Target: thiamine biosynthesis protein ThiS, from Bacteria (possibly one domain of it): MAQETSGELKLTVNGEMRRIAAGATIADLVESLGLNPQKVAVEHNAEIAPRSTLADVALADGDVLEIVHFVGGG

Starting binder, an antibody Fv with heavy chain H: and light chain L:, each numbered sequentially from its first residue: VH: QVQLQQPGAELVKPGASVKLSCKASGYTFTDSNMHWVKQRPGHGLEWIGEIDPEDGETNYNEKIQKKATLTADKSSSTAFMQLSSLTSEDSAVYYCARVDLTLGTLVWGAGTTVTVSS VL: DILLTQSPAILSVSPGERVSFSCRASQSVHSFLHWYQQRTNGSPRLLIKYTTESMSGIPSRFSGSGSGTDFTLSINSVESEDIANYYCQQVYSAPHTFGSGTKLEIK

In silico complex, binder last:
Amino acid sequence: MAQETSGELKLTVNGEMRRIAAGATIADLVESLGLNPQKVAVEHNAEIAPRSTLADVALADGDVLEIVHFVGGG
Amino acid sequence: QVQLQQPGAELVKPGASVKLSCKASGYTFTDSNMHWVKQRPGHGLEWIGEIDPEDGETNYNEKIQKKATLTADKSSSTAFMQLSSLTSEDSAVYYCARVDLTLGTLVWGAGTTVTVSS
Amino acid sequence: DILLTQSPAILSVSPGERVSFSCRASQSVHSFLHWYQQRTNGSPRLLIKYTTESMSGIPSRFSGSGSGTDFTLSINSVESEDIANYYCQQVYSAPHTFGSGTKLEIK
């Protein structure tokens, strides 16, 4: 487990460490936080990730994300 | 085409309360939060708060605590802001603005001018 | 609360000049900053969302840049219809504060 590089990713999300399965997308991360990918704005490694691309962008170990709700309600 | 309808003006006396309306049309009222913004003459824009019209959950700017109360009526697709204990510092234009999910940003009403005068 | 400081309060320029509007945040808002134009007697109009993304129908002379705490709105060749107040707004965390505004005047 500790030697498996494809097992888990370590991310910084809104300033806090989070873990997610290797192969996950930004949309998967947003959903894992209980959020709707159509109602958030995402900054991925200091660049805005267009909402239309969130399901297509794979996460990498050490990625830094900021996720906010301003786009939608709830 | 107007999607957020606000009354143009309200004249109120100091110490009274006023309830401002914002009638939404052209979208599903409960799909996005309604925001309220204050603009005093010669001053900038001040965010008052927001309400989720689905469940009535609110989030306020704490600096204006106890001045504004936000509500929403799903049956009439109308958001309301009640301002209480009015003073001359409450004389301002008050905008409602909703989050447009397609644009990802706010869409604004035309504003209601509140004048507090004895 | 995140304070947005806009400077200067008034910009007075001749038509065709380049202008820059400054917005400085009291703490990082990352890229979650919008720019609005408000003409006299008008509602605010969104020009630039998320620091750099121009809204549909906004003239190409408008652009945005910056990140974190320092943000700039630029007009590369000012036209007379650009007379307005310009506001920044952070949408990183509630309360979603606005800057104090910069008034653009055409000499």

Every structure and every outcome below was computed, not measured, so the binding effects described are model predictions and experiments might show something different.

## H:G104→I/L:T52→S

Had the binder taken on H:G104→I/L:T52→S, the predicted result would have been a loss of binding. The starting design remained the current lead. H:G104 sits in CDR-H3 and L:T52 in CDR-L2, and neither had a lasting contact with the target beforehand. The mutant's pose was too uncertain to read new contacts from. Isoleucine is far bulkier than glycine and may have crowded the H3 loop, but the two swaps came together and the contacts do not say which one cost more.

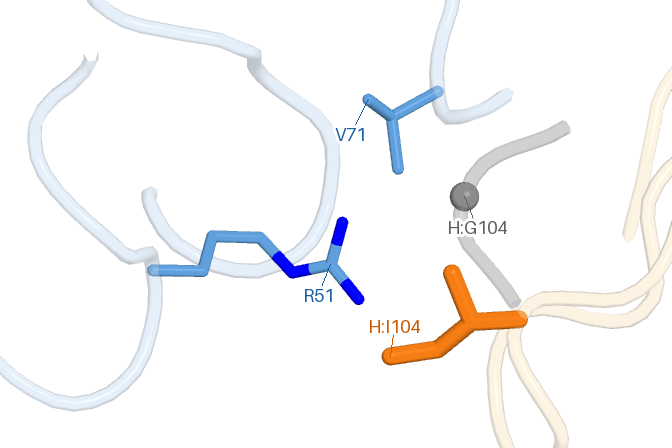
Close-up of H:G104→I laid onto the earlier design's pose, with the old side chain in gray, the new one in orange and target residues R51 and V71 in blue. Throughout, dashed lines are the polar contacts of just the one model drawn; only those that persist from model to model count as bonds in the text.

## H:L101→D

For binding to the target, H:L101→D was predicted to be beneficial, and this mutant became the current lead. Residue 101 is in CDR-H3, facing the target's R51. The leucine made only glancing contact with that arginine and had nothing to offer its positive charge. The aspartate formed a salt bridge with it. Since this was a single swap, the predicted gain belongs to it, and the new pairing of opposite charges is the likely reason.

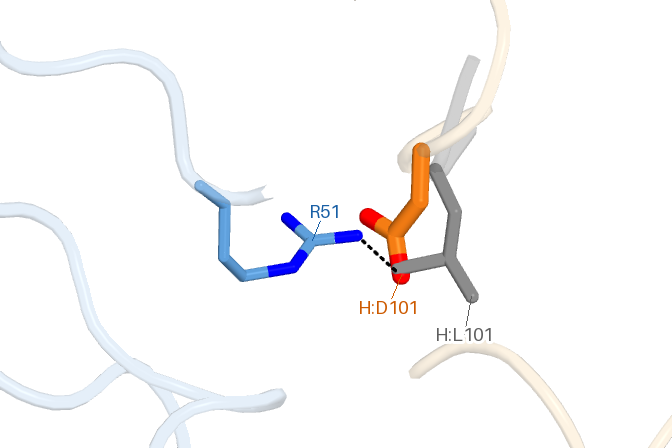
Close-up of H:L101→D, with the old binder laid onto the new pose and target residue R51 shown.

## H:N33→D/L:Y92→R

Following H:N33→D/L:Y92→R, the target was predicted to be bound worse than by the current lead, which was kept. In CDR-H1, H:N33 rested against the target's V71. The aspartate kept that contact and added a side-chain hydrogen bond to the backbone of G72. In CDR-L3, L:Y92 had hydrogen-bonded to E66 while lying against V68. The arginine made a salt bridge with E66 but lost V68. That lost nonpolar contact may have outweighed the added charge pairing, though the aspartate could also be to blame.

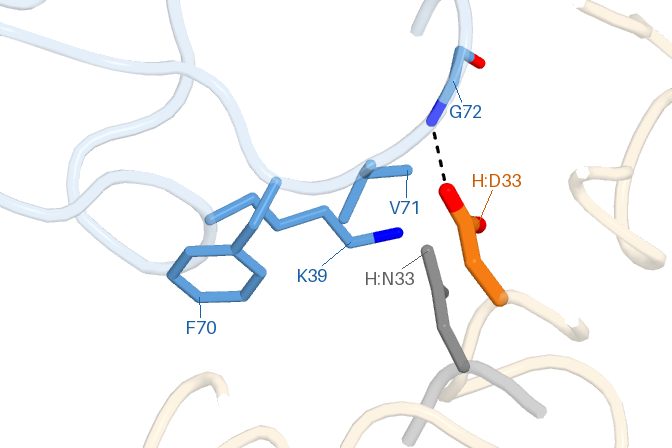
Close-up of H:N33→D, with target residues K39, F70, V71 and G72.

## H:N59→S/L:Y50→L

With the binder carrying H:N59→S/L:Y50→L, its affinity for the target was predicted to fall, and the current lead stood. H:N59, in CDR-H2, had brushed against G72; the serine had no lasting contact. L:Y50, in CDR-L2, had covered both A41 and I48, whereas the leucine reached only I48. The whole pose also shifted. Losing the tyrosine's broad ring is a plausible cost, but the pair was not separated.

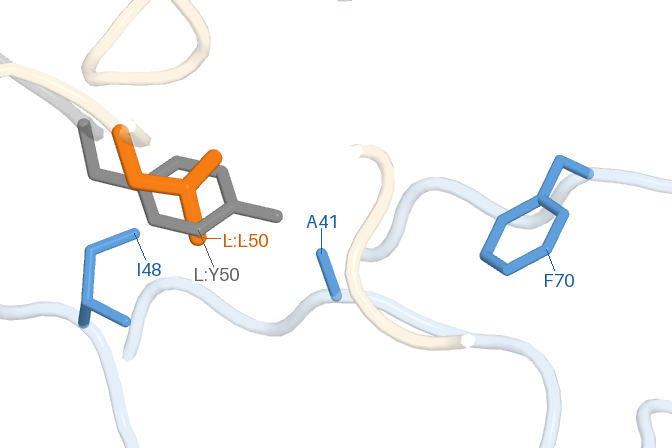
Close-up of L:Y50→L, with target residues A41, I48 and F70.

## L:H30→Y/L:S31→Y

Upon L:H30→Y/L:S31→Y, the complex with the target was predicted to form much less readily. The current lead did not change. These neighbors in CDR-L1 both served acidic residues of the target: L:H30 hydrogen-bonded to E66 and lay against it, while L:S31 held E43 through both its backbone and its side chain. No reliable pose emerged for the mutant, so the fate of those bonds is unknown. Tyrosine is much larger than serine, and two side by side may simply not have fitted.

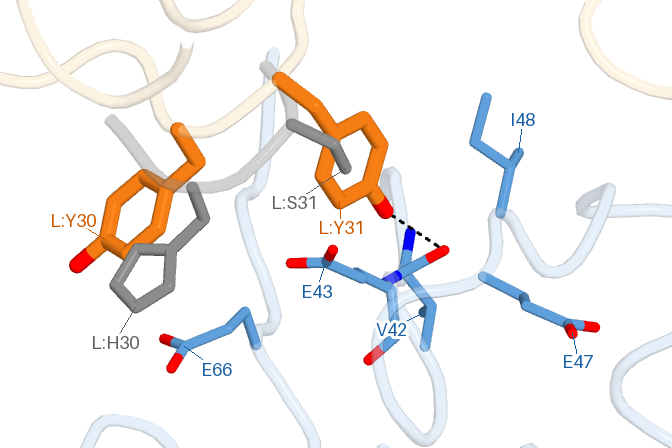
Close-up of L:H30→Y and L:S31→Y, with target residues V42, E43, E47, I48 and E66.

## H:D52→I/H:E57→W

Binding to the target was examined for the H:D52→I/H:E57→W mutant, and the predicted result was a large loss relative to the current lead, which was retained. Both positions are in CDR-H2. H:D52 had formed a salt bridge with the target's K39, while H:E57 had no steady partner. The mutant's pose could not be trusted in detail, but isoleucine carries no charge with which to answer K39, and that may explain part of the loss. The tryptophan's share is unknown.

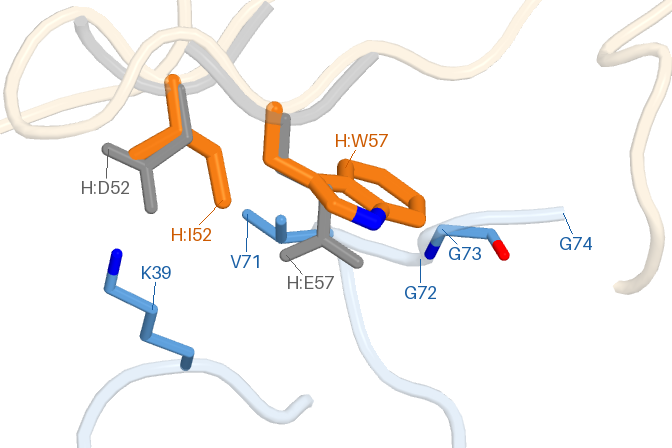
Close-up of H:D52→I and H:E57→W laid onto the earlier design's pose, with target residues K39, V71, G72, G73 and G74.

## H:E57→D/L:S31→N

Had the binder taken on H:E57→D/L:S31→N, the predicted result would have been a loss of binding, so the current lead was left as it was. On paper the mutant gained contacts. H:D57 now touched V71, where the glutamate had touched nothing steadily. L:N31 kept both hydrogen bonds to E43, added a side-chain bond to the backbone of A46 and reached I48. The pose moved as well. These contacts do not explain the decline, and neither swap can be singled out.

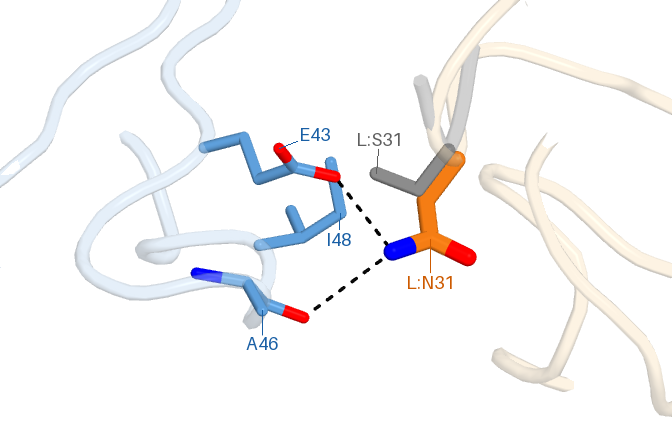
Close-up of L:S31→N, with target residues E43, A46 and I48.

## H:N33→G/L:V91→I

For binding to the target, H:N33→G/L:V91→I was predicted to be beneficial, and the mutant became the current lead. At H:33 the asparagine's contact with V71 disappeared, leaving the glycine just grazing G72 and G73. In CDR-L3, L:V91 had only skimmed V68, while the larger isoleucine settled against F70. The pose shifted, and H:E50 now touched V71 and hydrogen-bonded through its side chain to that residue's backbone, while H:D52 gained contact with G72. Removing the side chain at H:33 may have let the heavy chain settle closer, although the isoleucine may deserve some of the credit.

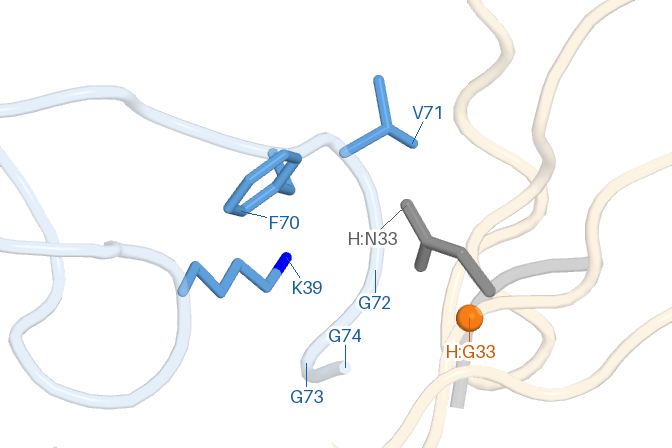
Close-up of H:N33→G, with target residues K39, F70, V71, G72, G73 and G74.

## L:Y50→R

Following L:Y50→R, the target was predicted to be bound far worse than by the current lead, which was kept. The arginine formed a salt bridge with E43 and still touched I48, but the tyrosine's contact with A41 was gone. As the pose shifted, H:D55 and H:E57 both picked up salt bridges with K39, and H:L103 reached A41. Against that, L:S31 lost its backbone hydrogen bond to E43, and L:F32 came away from A41 and I48. The new charge pairs apparently did not repay the loss of nonpolar contact around L:F32.

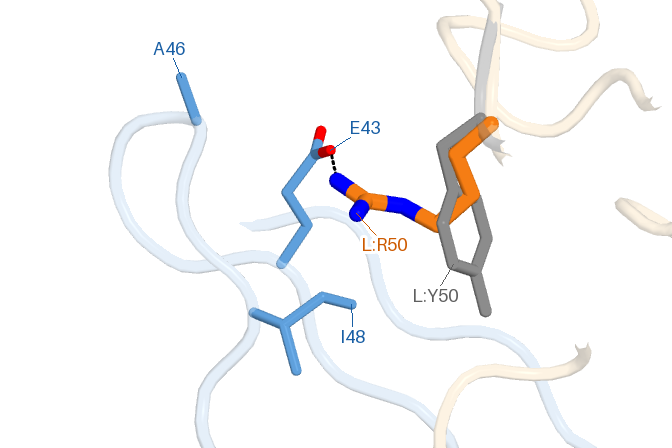
Close-up of L:Y50→R, with the old binder laid onto the new pose and target residues E43, A46 and I48 shown.

## H:G33→T/L:H30→Y

With the binder carrying H:G33→T/L:H30→Y, its affinity for the target was predicted to fall sharply. The current lead stayed in place. H:T33 gained contact with V71, and L:Y30 still lay against E66 but no longer hydrogen-bonded to it. After a shift in pose, L:Y92 lost its own hydrogen bond to E66, despite new contacts from H:D52 to K39, H:E57 to G72 and L:F32 to V42. Leaving the charged E66 short of polar partners may have been costly, though the threonine's effect cannot be separated out.

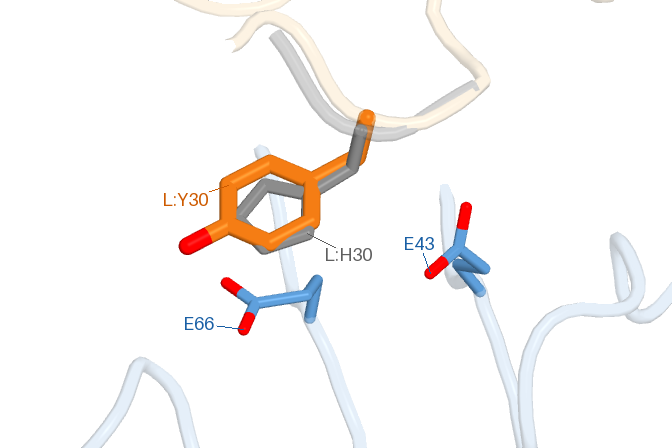
Close-up of L:H30→Y, with target residues E43 and E66.

## H:D100→L/L:F32→Y

Upon H:D100→L/L:F32→Y, the complex with the target was predicted to form much less readily, and the current lead was retained. H:D100, in CDR-H3, had merely grazed G74. L:F32, in CDR-L1, was far more engaged, touching A41, E43, I48, E66 and V68. The mutant gave no dependable pose. Tyrosine adds a polar hydroxyl to a ring surrounded largely by nonpolar side chains, which may have been unfavorable, but the leucine at H:100 could have contributed too.

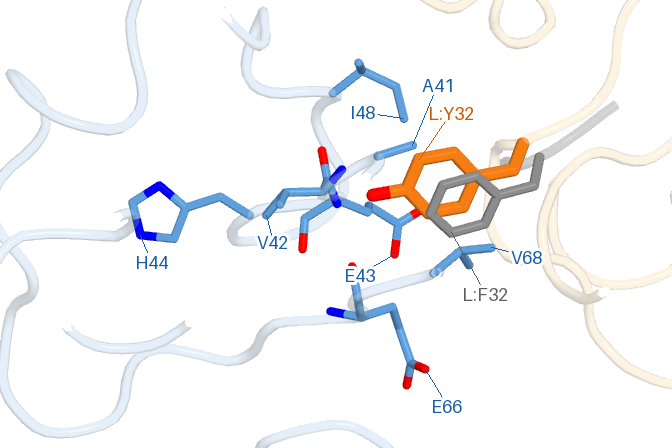
Close-up of L:F32→Y laid onto the earlier design's pose, with target residues A41, V42, E43, H44, I48, E66 and V68.

## H:T102→D/L:P95→T

Binding to the target was examined for the H:T102→D/L:P95→T mutant, and the predicted result was a gain over the current lead, so the mutant replaced it. Neither position, one in CDR-H3 and the other in CDR-L3, had a steady target contact before or after. Elsewhere, L:Y92 came to rest against E66, while H:E50 lost its hydrogen bond to the backbone of V71 and L:Y50 lost A41. That balance does not account for the improvement, nor does it show which swap mattered.

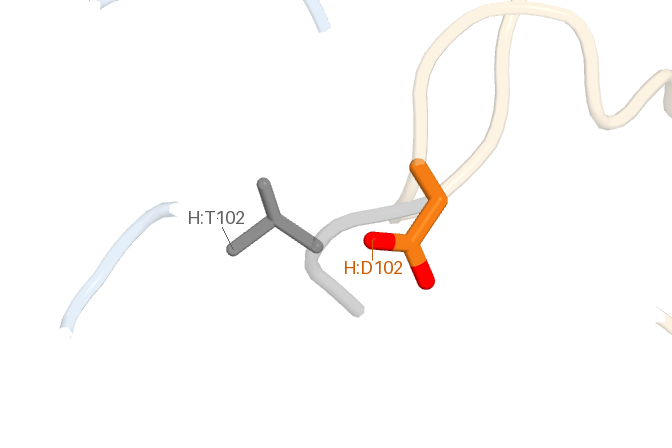
Close-up of H:T102→D, with the old binder laid onto the new pose and no target residue near enough to be drawn.

## H:L103→Y/L:F32→L

Had the binder taken on H:L103→Y/L:F32→L, the predicted result would have been a large loss of binding. The current lead was unchanged. H:L103, in CDR-H3, had lain across K39, V40, R51, F70 and G73. The tyrosine kept all but G73, reached A41, and added side-chain hydrogen bonds to R51 and the backbone of Q38. At L:32, the leucine held only V68, giving up A41, V42, E43 and I48. L:H30 also lost its hydrogen bond to E66, and L:Y92 its contact there. Leucine's smaller surface at L:32 is a likely culprit, but the pairing leaves H:Y103 under suspicion.

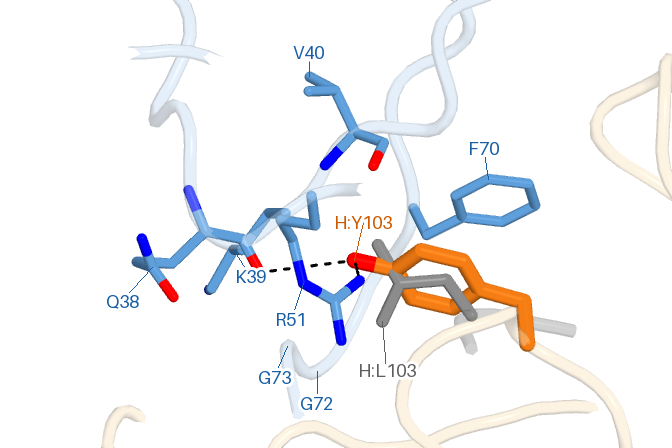
Close-up of H:L103→Y, with target residues Q38, K39, V40, R51, F70, G72 and G73.

## H:D52→P/L:Y50→H

For binding to the target, H:D52→P/L:Y50→H was predicted to be very harmful, and the current lead held. H:P52 still touched G72 but lost V71 and the salt bridge with K39. L:H50 kept the contact with I48. The pose shifted, and the backbone hydrogen bonds from H:D31 to G74 and from H:G33 to G73 disappeared, along with H:E57's contact with V71. Proline's lack of charge opposite K39 may have contributed; the histidine's part is unclear.

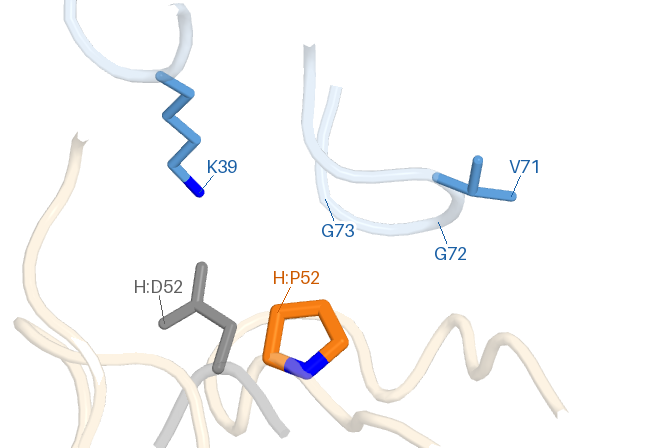
Close-up of H:D52→P, with target residues K39, V71, G72 and G73.

## H:D52→E

Following H:D52→E, the target was predicted to be bound far worse than by the current lead, which stayed. The glutamate preserved the charge, the salt bridge with K39 and the contacts with V71 and G72. What vanished lay elsewhere: the backbone hydrogen bond between H:G33 and G73, and L:Y92's contact with E66. Glutamate's extra length may have disturbed the fit, though the local contacts alone do not explain so large a drop.

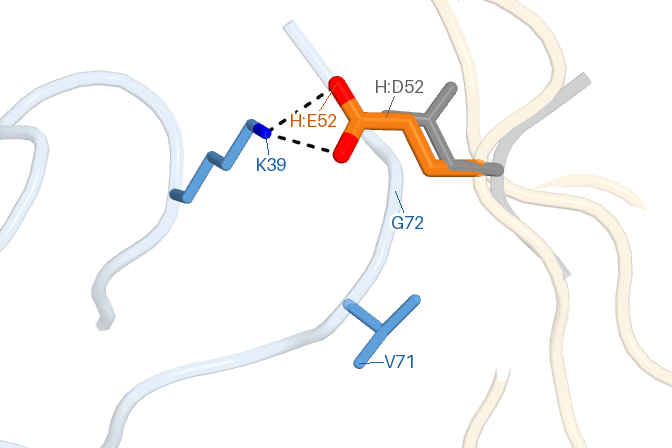
Close-up of H:D52→E, with target residues K39, V71 and G72.

## L:I91→V/L:Y92→F

With the binder carrying L:I91→V/L:Y92→F, its affinity for the target was predicted to fall, and the current lead was kept. L:V91 still touched F70. L:F92 stayed on V68 but lost both its hydrogen bond to E66 and its contact there. L:S31 gained I48 and L:Y50 gained A41, while H:G33 lost its backbone bond to G73, H:N59 lost V71 and H:L103 lost K39. The missing hydroxyl at L:92, which left E66 with one fewer polar partner, is a reasonable suspect, but the valine was not tested alone.

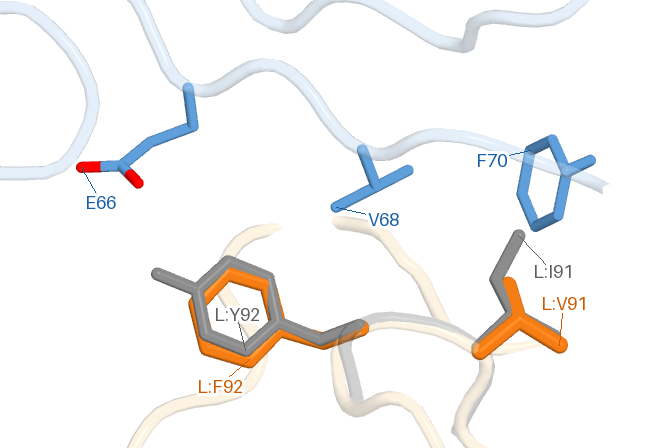
Close-up of L:I91→V and L:Y92→F, with target residues E66, V68 and F70.

## L:F32→W

Upon L:F32→W, the complex with the target was predicted to form much less readily, so the current lead stood. The tryptophan kept A41, E43, I48 and V68, lost V42, and gained contact with E66 and a side-chain hydrogen bond to E43. Across the interface, H:D31 and H:G33 lost their backbone bonds to G74 and G73, and H:D52 lost V71. H:T30 gained a backbone bond to G74, H:E57 a hydrogen bond to H69, and H:D101 a closer contact with R51. The larger ring may have displaced the binder from a better overall fit.

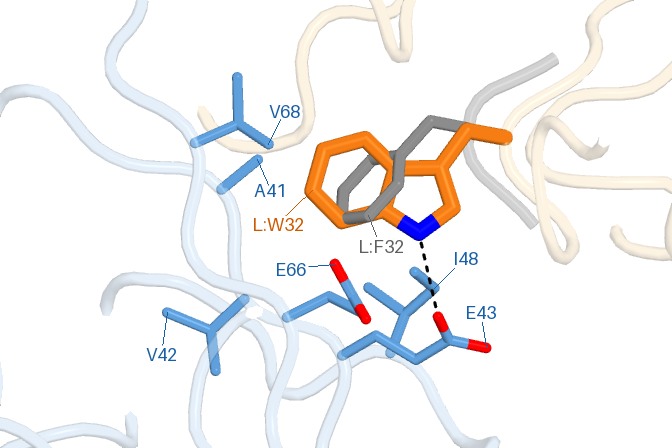
Close-up of L:F32→W, with target residues A41, V42, E43, I48, E66 and V68.

## The final design

The overall best was the mutant carrying H:N33→G, H:L101→D, H:T102→D, L:V91→I and L:P95→T, predicted to bind far better than the starting design.

Final binder, heavy and light chains: VH: QVQLQQPGAELVKPGASVKLSCKASGYTFTDSGMHWVKQRPGHGLEWIGEIDPEDGETNYNEKIQKKATLTADKSSSTAFMQLSSLTSEDSAVYYCARVDDDLGTLVWGAGTTVTVSS VL: DILLTQSPAILSVSPGERVSFSCRASQSVHSFLHWYQQRTNGSPRLLIKYTTESMSGIPSRFSGSGSGTDFTLSINSVESEDIANYYCQQIYSATHTFGSGTKLEIK

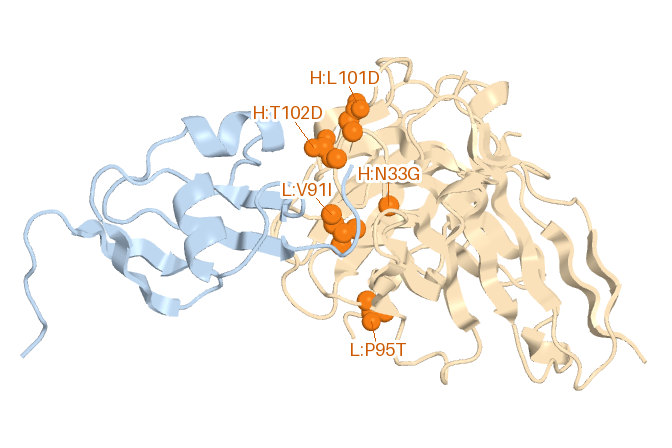
The whole final complex, with the target in pale blue, the binder in pale orange and the side chains that differ from the start as orange spheres.

## What this target wants from a binder

The predictions favor a binder that meets the target's charges while keeping a close nonpolar fit. An acid at H:101 suits R51, the clearest single-swap gain. At H:52 they favor aspartate specifically: it pairs with K39, yet glutamate kept that pairing and still fared far worse.

L:32 calls for phenylalanine against A41, V42, I48 and V68. Tryptophan failed alone in the predictions, and tyrosine and leucine fared badly in pairs. Tyrosine is favored at L:50, where arginine was strongly disfavored on its own; leucine and histidine also lost, but in company. At L:92, tyrosine both bonds to E66 and covers V68, and the paired losses with arginine and phenylalanine hint that both roles matter.

L:H30 and L:S31 are best left alone, as they serve E66 and E43, though every test of them was paired. Glycine at H:33 goes with backbone bonding to G73, and isoleucine at L:91 with contact on F70; their shared gain cannot be divided. H:L103 covers a broad patch from K39 to G73 and is worth keeping, with the same caution. The benefit of H:D102 and L:T95 remains unexplained.

Above all, the predictions warn against counting contacts. Several mutants gained hydrogen bonds or salt bridges and still lost ground, often as contacts elsewhere gave way.